Biochemist: The target is the molecular chaperone TorD from Gordonibacter, possibly a single domain of it: MNEDVLLHAIGMADSCELMSAAFAFPDEDLANALSSGLFMDDALACLLDADAGETALGQASAALTDFARTDAAELIEVLRKGNTIMFLTPGNDVPVWPYEAAFRYTAENHQGAPSLFRSARTIDVERHMREAGVLPKNARREPSDSVWNEFSFLSFLYGSLAAALQEGRDGDAEVWRDRIARFWDEHASCWLSAFMEKTREESSAQTYGKEYAALASLGKIVLYMVEADVSQWKNRG

The starting minibinder is: SDALDELLDSLIEKSETSPEAWFLLAVLMLILAEMDADGNDDADELIGRLRKAARKYGLKVEKRNGRMVVVPAN

Structure prediction before any mutation:
């Protein structure tokens, strides 16, 4: 078994986990990690493990380096204000919906408020998760198709691929690659890159949103690498 | 809690046809996210915050037929 293939899968799982933490509602752990430089160190290490090129590493460093200019106590408040303004503002248009079904509904120019729980797309995300052996956290209390849940699921899938590779279970590894590719094609690729681009665009107009522009830039790098994997796996046949 | 789950079910259902309920559902999701990030699982506090928010949208939290529901305030 090629050690580089295993290390890549580990790096991708860890990169997706960091993206899940980055877009979940901000807590003190995230703010401390960003402010101390530990989040950047981890992101660069994960991307290097995943064999990201020098351009991608430089872009990730550029996106993350300025978080250290703000202490953690101030950063948590800034992040929470930005998150609320960008993703959760009640009463008016949400600038960027952080749930796949709502994002795609709005992007397709449908009238009226998007369904947050009962969309066929939300239910299908849950089906992918169940078939892979996971239950979404807090599924009763939040939609399962959030940015952070879909990244957490991608992290689980890549981690399961890594485990199969490490144990020499090549047949299982192909099953996990197929699960990644199907979820990517049917869900994640349909909206996550557009979500990151729209987050960058909307954050440029916000006092408290620039932190999310930086995190969205990192998200585009990680998503490009998933696309590259899926494309490579499809061309191997 | 059962009461929170019942309110969430009520609000999800009503949000499909009521703009006010839809806005309140968005506010509830913010409250849940904040409380979860702070490690706060106090259901009574959460329901109290939901009752306060509901008034802003012309809604109230009641118990009807043994279930907690969101209904118009009038």

Where do they meet?

Structural biologist: Binder helices 1 and 2 lie against a site made mostly of loops, including target F25, P90, F117, R140 and R141. All structures and binding effects here are computed estimates, untested by experiment.

Biochemist: In helix 2, binder F23 rests on target P90 and G91, and A37 on target D27. Does the F23I/A37G mutant weaken or strengthen the association?

Structural biologist: It is predicted to weaken it greatly, leaving no reliable pose. Lost aromatic packing or a helix loosened by glycine could be responsible, but the two cannot be separated.

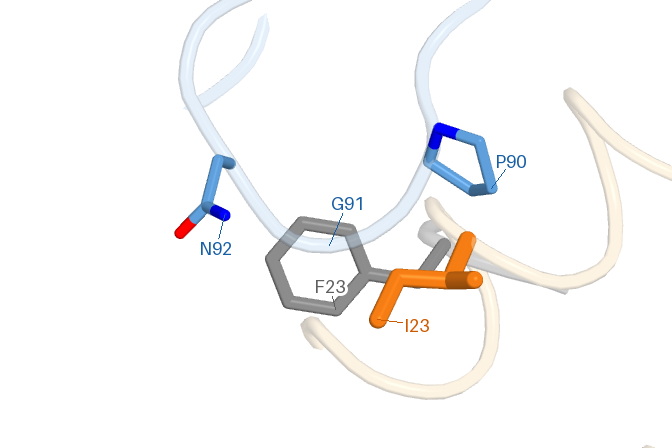
F23I overlaid on the starting pose near target P90, G91 and N92, with the old side chain gray, the new orange and the target blue. These views use one predicted model apiece and draw its polar contacts as dashes; some don't hold up in repeat predictions, and the text doesn't count them.

Biochemist: Binder E34, in helix 2, lies against target F25. Does E34L weaken binding?

Structural biologist: Yes, severely in the prediction, with no dependable placement. Leucine ought to suit an aromatic neighbor, so that contact alone doesn't explain it.

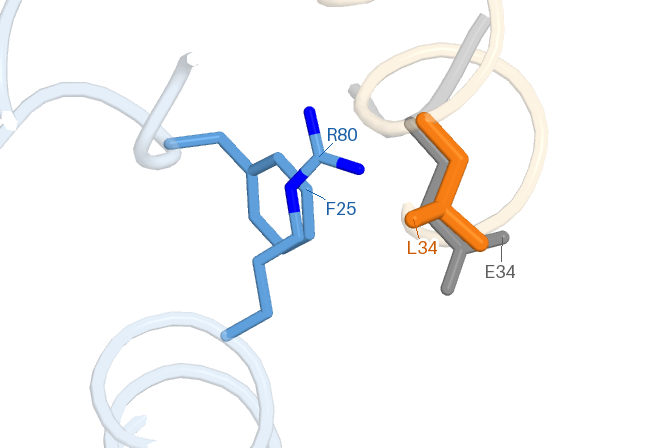
E34L beside target F25 and R80.

Biochemist: Binder E16, in helix 1, hydrogen-bonds to target S115, while D38, in helix 2, forms a salt bridge with target R80. Consider E16G with D38H. Does it raise, lower or preserve binding?

Structural biologist: It lowers predicted binding sharply, and the pose is uncertain. Glycine has no side chain to bond with and histidine lacks the negative charge, so either could matter.

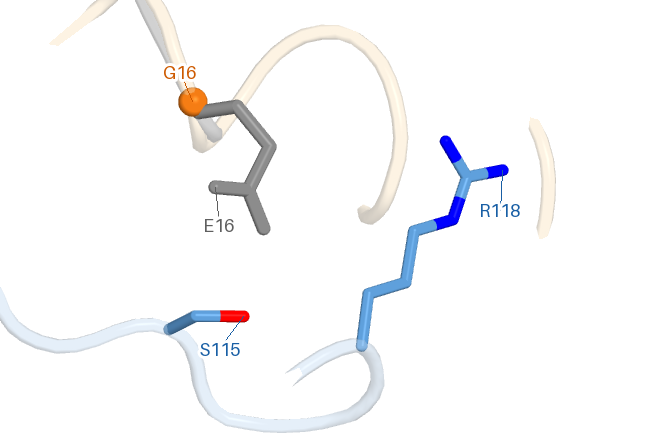
E16G overlaid near target S115 and R118.

Biochemist: Does A37Y, at the contact with target D27, undermine what the parent sequence, our best so far, does well?

Structural biologist: Yes, it badly undermines modelled binding, and no convincing complex emerges. Tyrosine may be too large for the space.

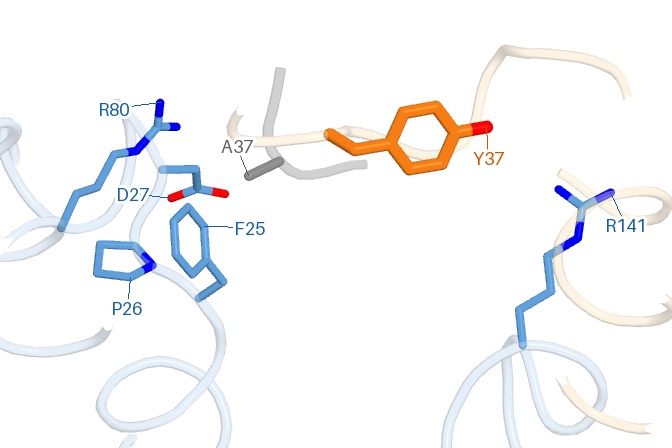
A37Y overlaid near target F25, D27 and R80.

Biochemist: Binder W22, in helix 2, touches target W97, A113 and P114 and hydrogen-bonds to the P114 backbone. Can you tell me whether W22F improves or worsens binding?

Structural biologist: It improves predicted binding and joins the parent sequence. Phenylalanine gives up the hydrogen bond but keeps those neighbors and adds target L116. The smaller ring probably fits this hydrophobic patch better.

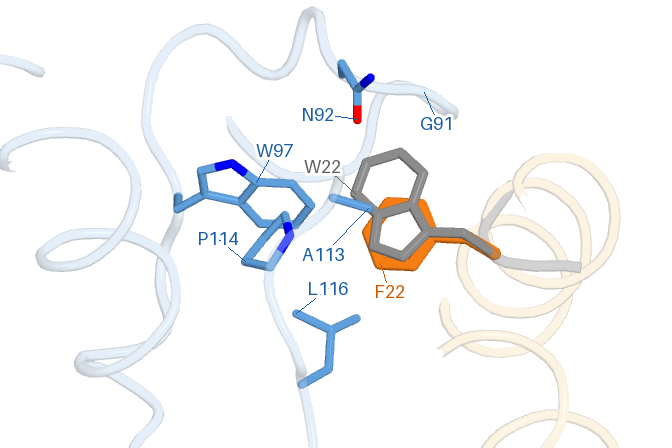
W22F among target W97, A113, P114 and L116.

Biochemist: Binder A37 now touches target F25 as well as D27. Does A37L weaken or strengthen the association?

Structural biologist: It weakens the computed association greatly, with no trustworthy pose. Together with tyrosine, that suggests little room for bulk.

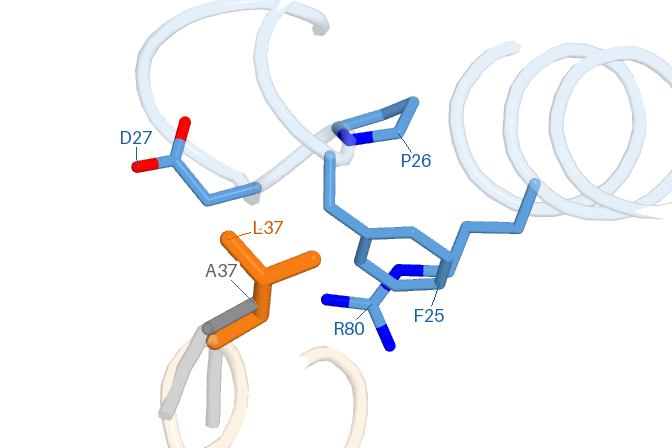
A37L overlaid near target F25, D27 and R80.

Biochemist: Binder E16 still hydrogen-bonds to target S115. Does E16I weaken binding?

Structural biologist: Yes, the predicted loss is large and the placement unresolved. Isoleucine cannot make that bond, and its branching near the backbone may also disfavor the helix.

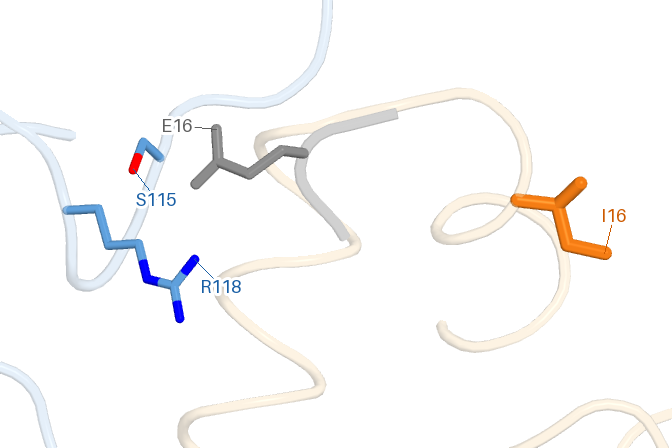
E16I overlaid near target S115 and R118.

Biochemist: Consider E16L, at the same contact. Does it raise, lower or preserve binding?

Structural biologist: It lowers expected binding steeply, again without a reliable pose. Leucine suits helices, so the likelier shared problem is losing glutamate's polar, charged tip.

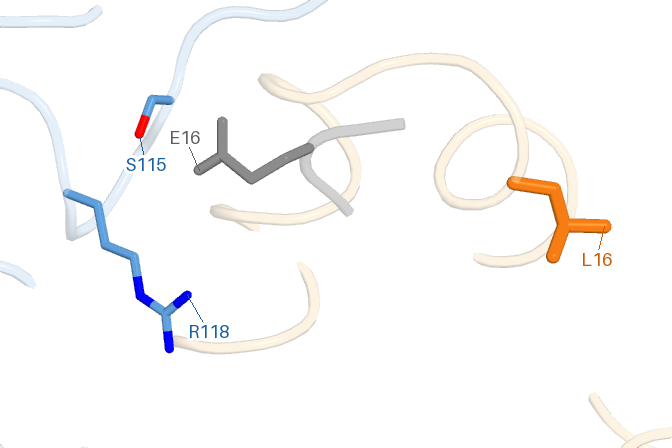
E16L overlaid near target S115 and R118.

Biochemist: Binder A33, in helix 2, sits against target F25. Does A33F undermine the parent sequence?

Structural biologist: Yes, it is predicted to bind far worse and finds no settled position. Alanine probably lets the helix approach more closely than a ring allows.

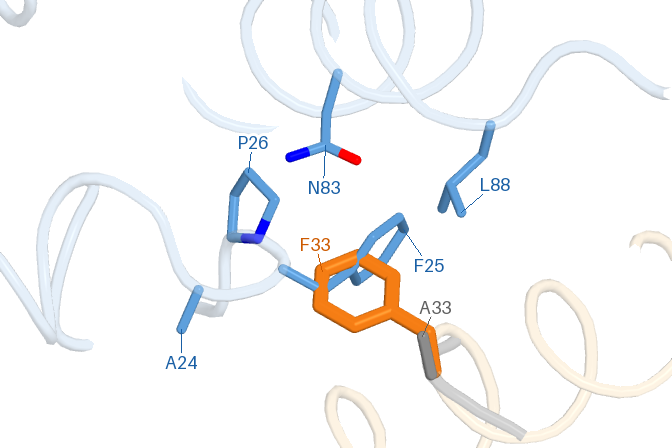
A33F overlaid near target F25, P26 and L88.

Biochemist: Binder L8, in helix 1, leans on target R141. Does L8F improve or worsen binding?

Structural biologist: It improves modelled binding and is carried forward. F8 keeps that contact, and the backbone of binder S1 gains a hydrogen bond to the same arginine. A flat ring may support arginine better than leucine does.

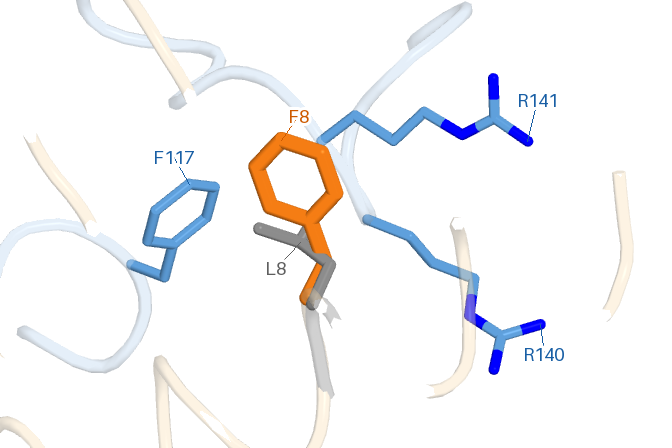
L8F beside target F117, R140 and R141.

Biochemist: Back at the alanine in position 33, against target F25, does A33E weaken or strengthen the association?

Structural biologist: It weakens it drastically in the prediction, leaving the pose in doubt. Burying a charge may be costly, but added size could explain both glutamate and phenylalanine.

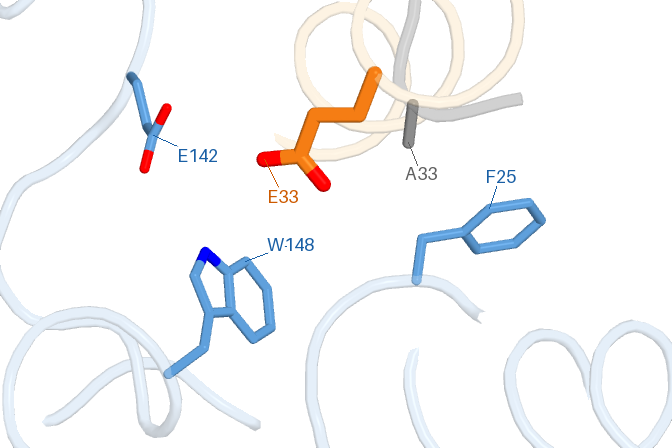
A33E near target F25, E142 and W148.

Biochemist: Binder L4, in helix 1, contacts target R141, and A26, in helix 2, only grazes target L88. Does L4I with A26Q weaken binding?

Structural biologist: No, it strengthens predicted binding, and both mutations enter the parent sequence. I4 still touches target R141, while Q26 reaches target P90 and hydrogen-bonds to the G91 backbone. That added reach is a plausible reason, though neither mutation appears alone.

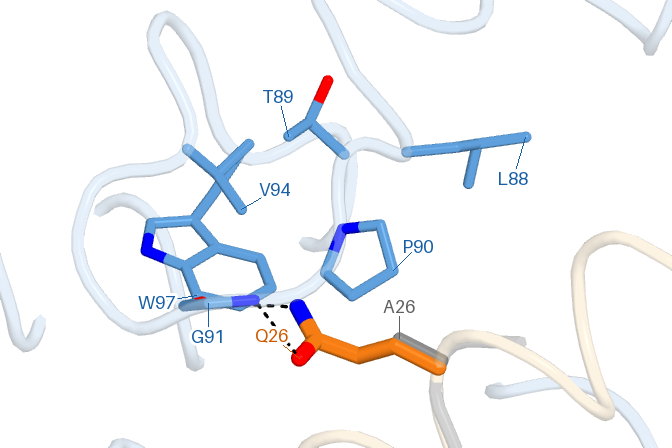
A26Q beside target L88, P90 and G91.

Biochemist: Binder F22 nestles among target W97, A113, P114 and L116, and L32, also in helix 2, touches target R141. Consider F22L with L32D. Does it raise, lower or preserve binding?

Structural biologist: It roughly preserves computed binding, so the parent sequence stays. L22 keeps only target L116, which binder M29 stops touching, while D32 forms a salt bridge with target R141. The charge pair may offset the lost packing.

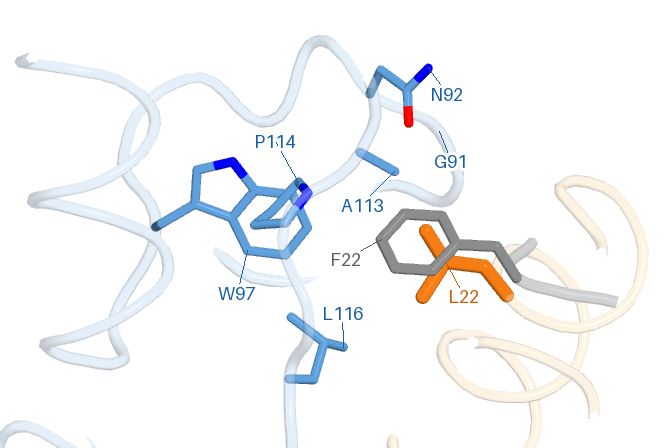
F22L among target W97, A113, P114 and L116.

Biochemist: Binder F8 rests on target R141. Does F8W undermine what the parent sequence does well?

Structural biologist: Yes, predicted binding falls. Tryptophan touches target F117 and R140 as well as R141, so lost contacts don't explain it. Perhaps the larger ring fits less comfortably.

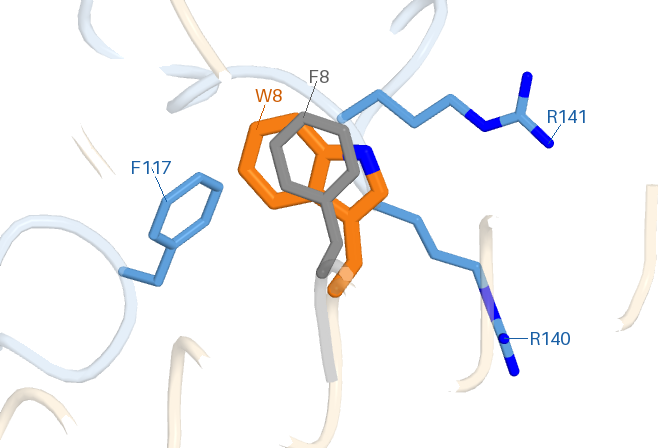
F8W beside target F117, R140 and R141.

Biochemist: Binder D5, in helix 1, lies against target R140 and forms salt bridges with it and R141. Can you tell me whether D5Q improves or worsens binding?

Structural biologist: It worsens expected binding greatly, with no credible pose. Neutral glutamine cannot form those salt bridges, which suggests the charge matters.

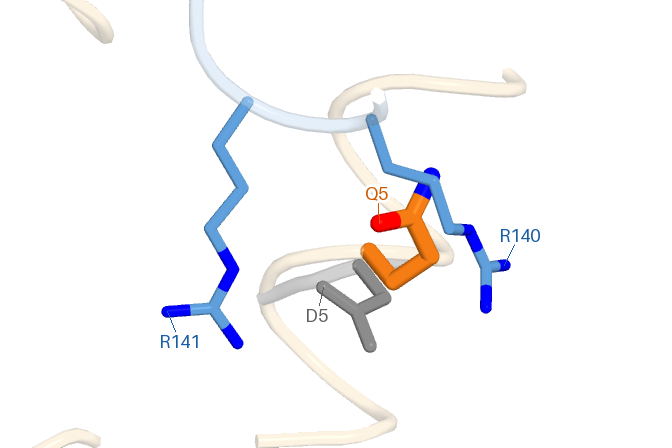
D5Q overlaid near target R140 and R141.

Biochemist: Binder M29, in helix 2, reaches target Y99, L116, F117 and P143. Does M29V weaken or strengthen the association?

Structural biologist: It weakens the modelled association severely, and the binder cannot be placed reliably. Short, branched valine probably cannot fill the space that flexible methionine does.

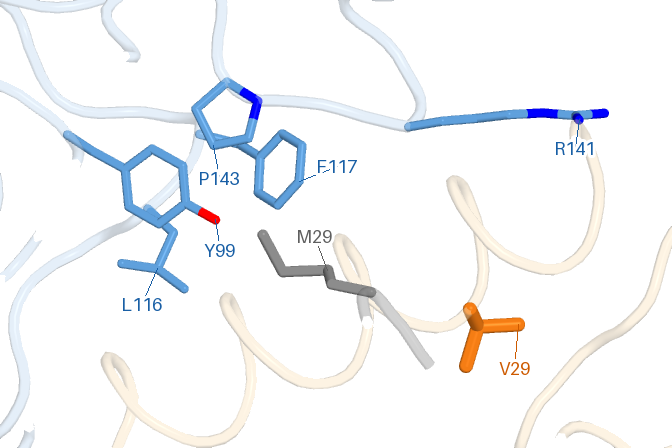
M29V overlaid near target Y99, L116, F117 and P143.

Biochemist: Which design ranks best overall?

Structural biologist: The one carrying L4I, L8F, W22F and A26Q. It is predicted to bind far better than the start, with a confidently modelled interface: SDAIDELFDSLIEKSETSPEAFFLLQVLMLILAEMDADGNDDADELIGRLRKAARKYGLKVEKRNGRMVVVPAN

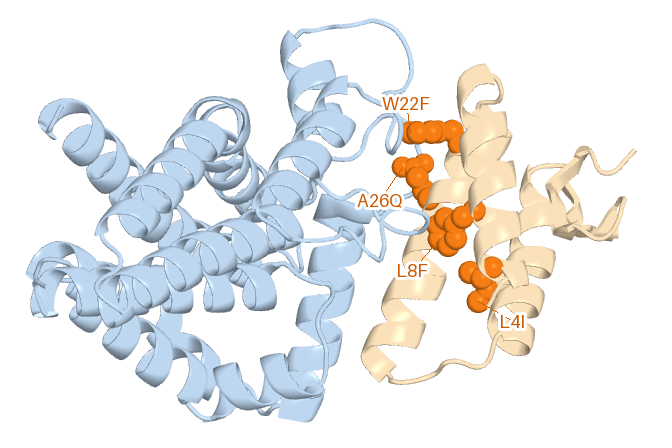
The final complex, with the target pale blue, the binder pale orange and side chains that differ from the start as orange spheres.

Biochemist: So what does this target want from a binder?

Structural biologist: On binder helix 1, the predictions favor acidic D5 against target R140 and R141, phenylalanine at position 8 against target R141, and E16 bonding to target S115.

On helix 2, they favor phenylalanine at position 22 beside target W97 and L116, long hydrophobic M29 reaching toward target Y99 and F117, and small alanines at 33 and 37, with E34, around target F25. Binder I4, F23, Q26 and D38 belong to the best design, but their support comes only from paired mutations.

The predictions argue against bulk at binder positions 33 and 37, hydrophobic replacements for E16 or E34, neutralizing D5 and shortening M29. At both 8 and 22, they prefer phenylalanine to the larger tryptophan.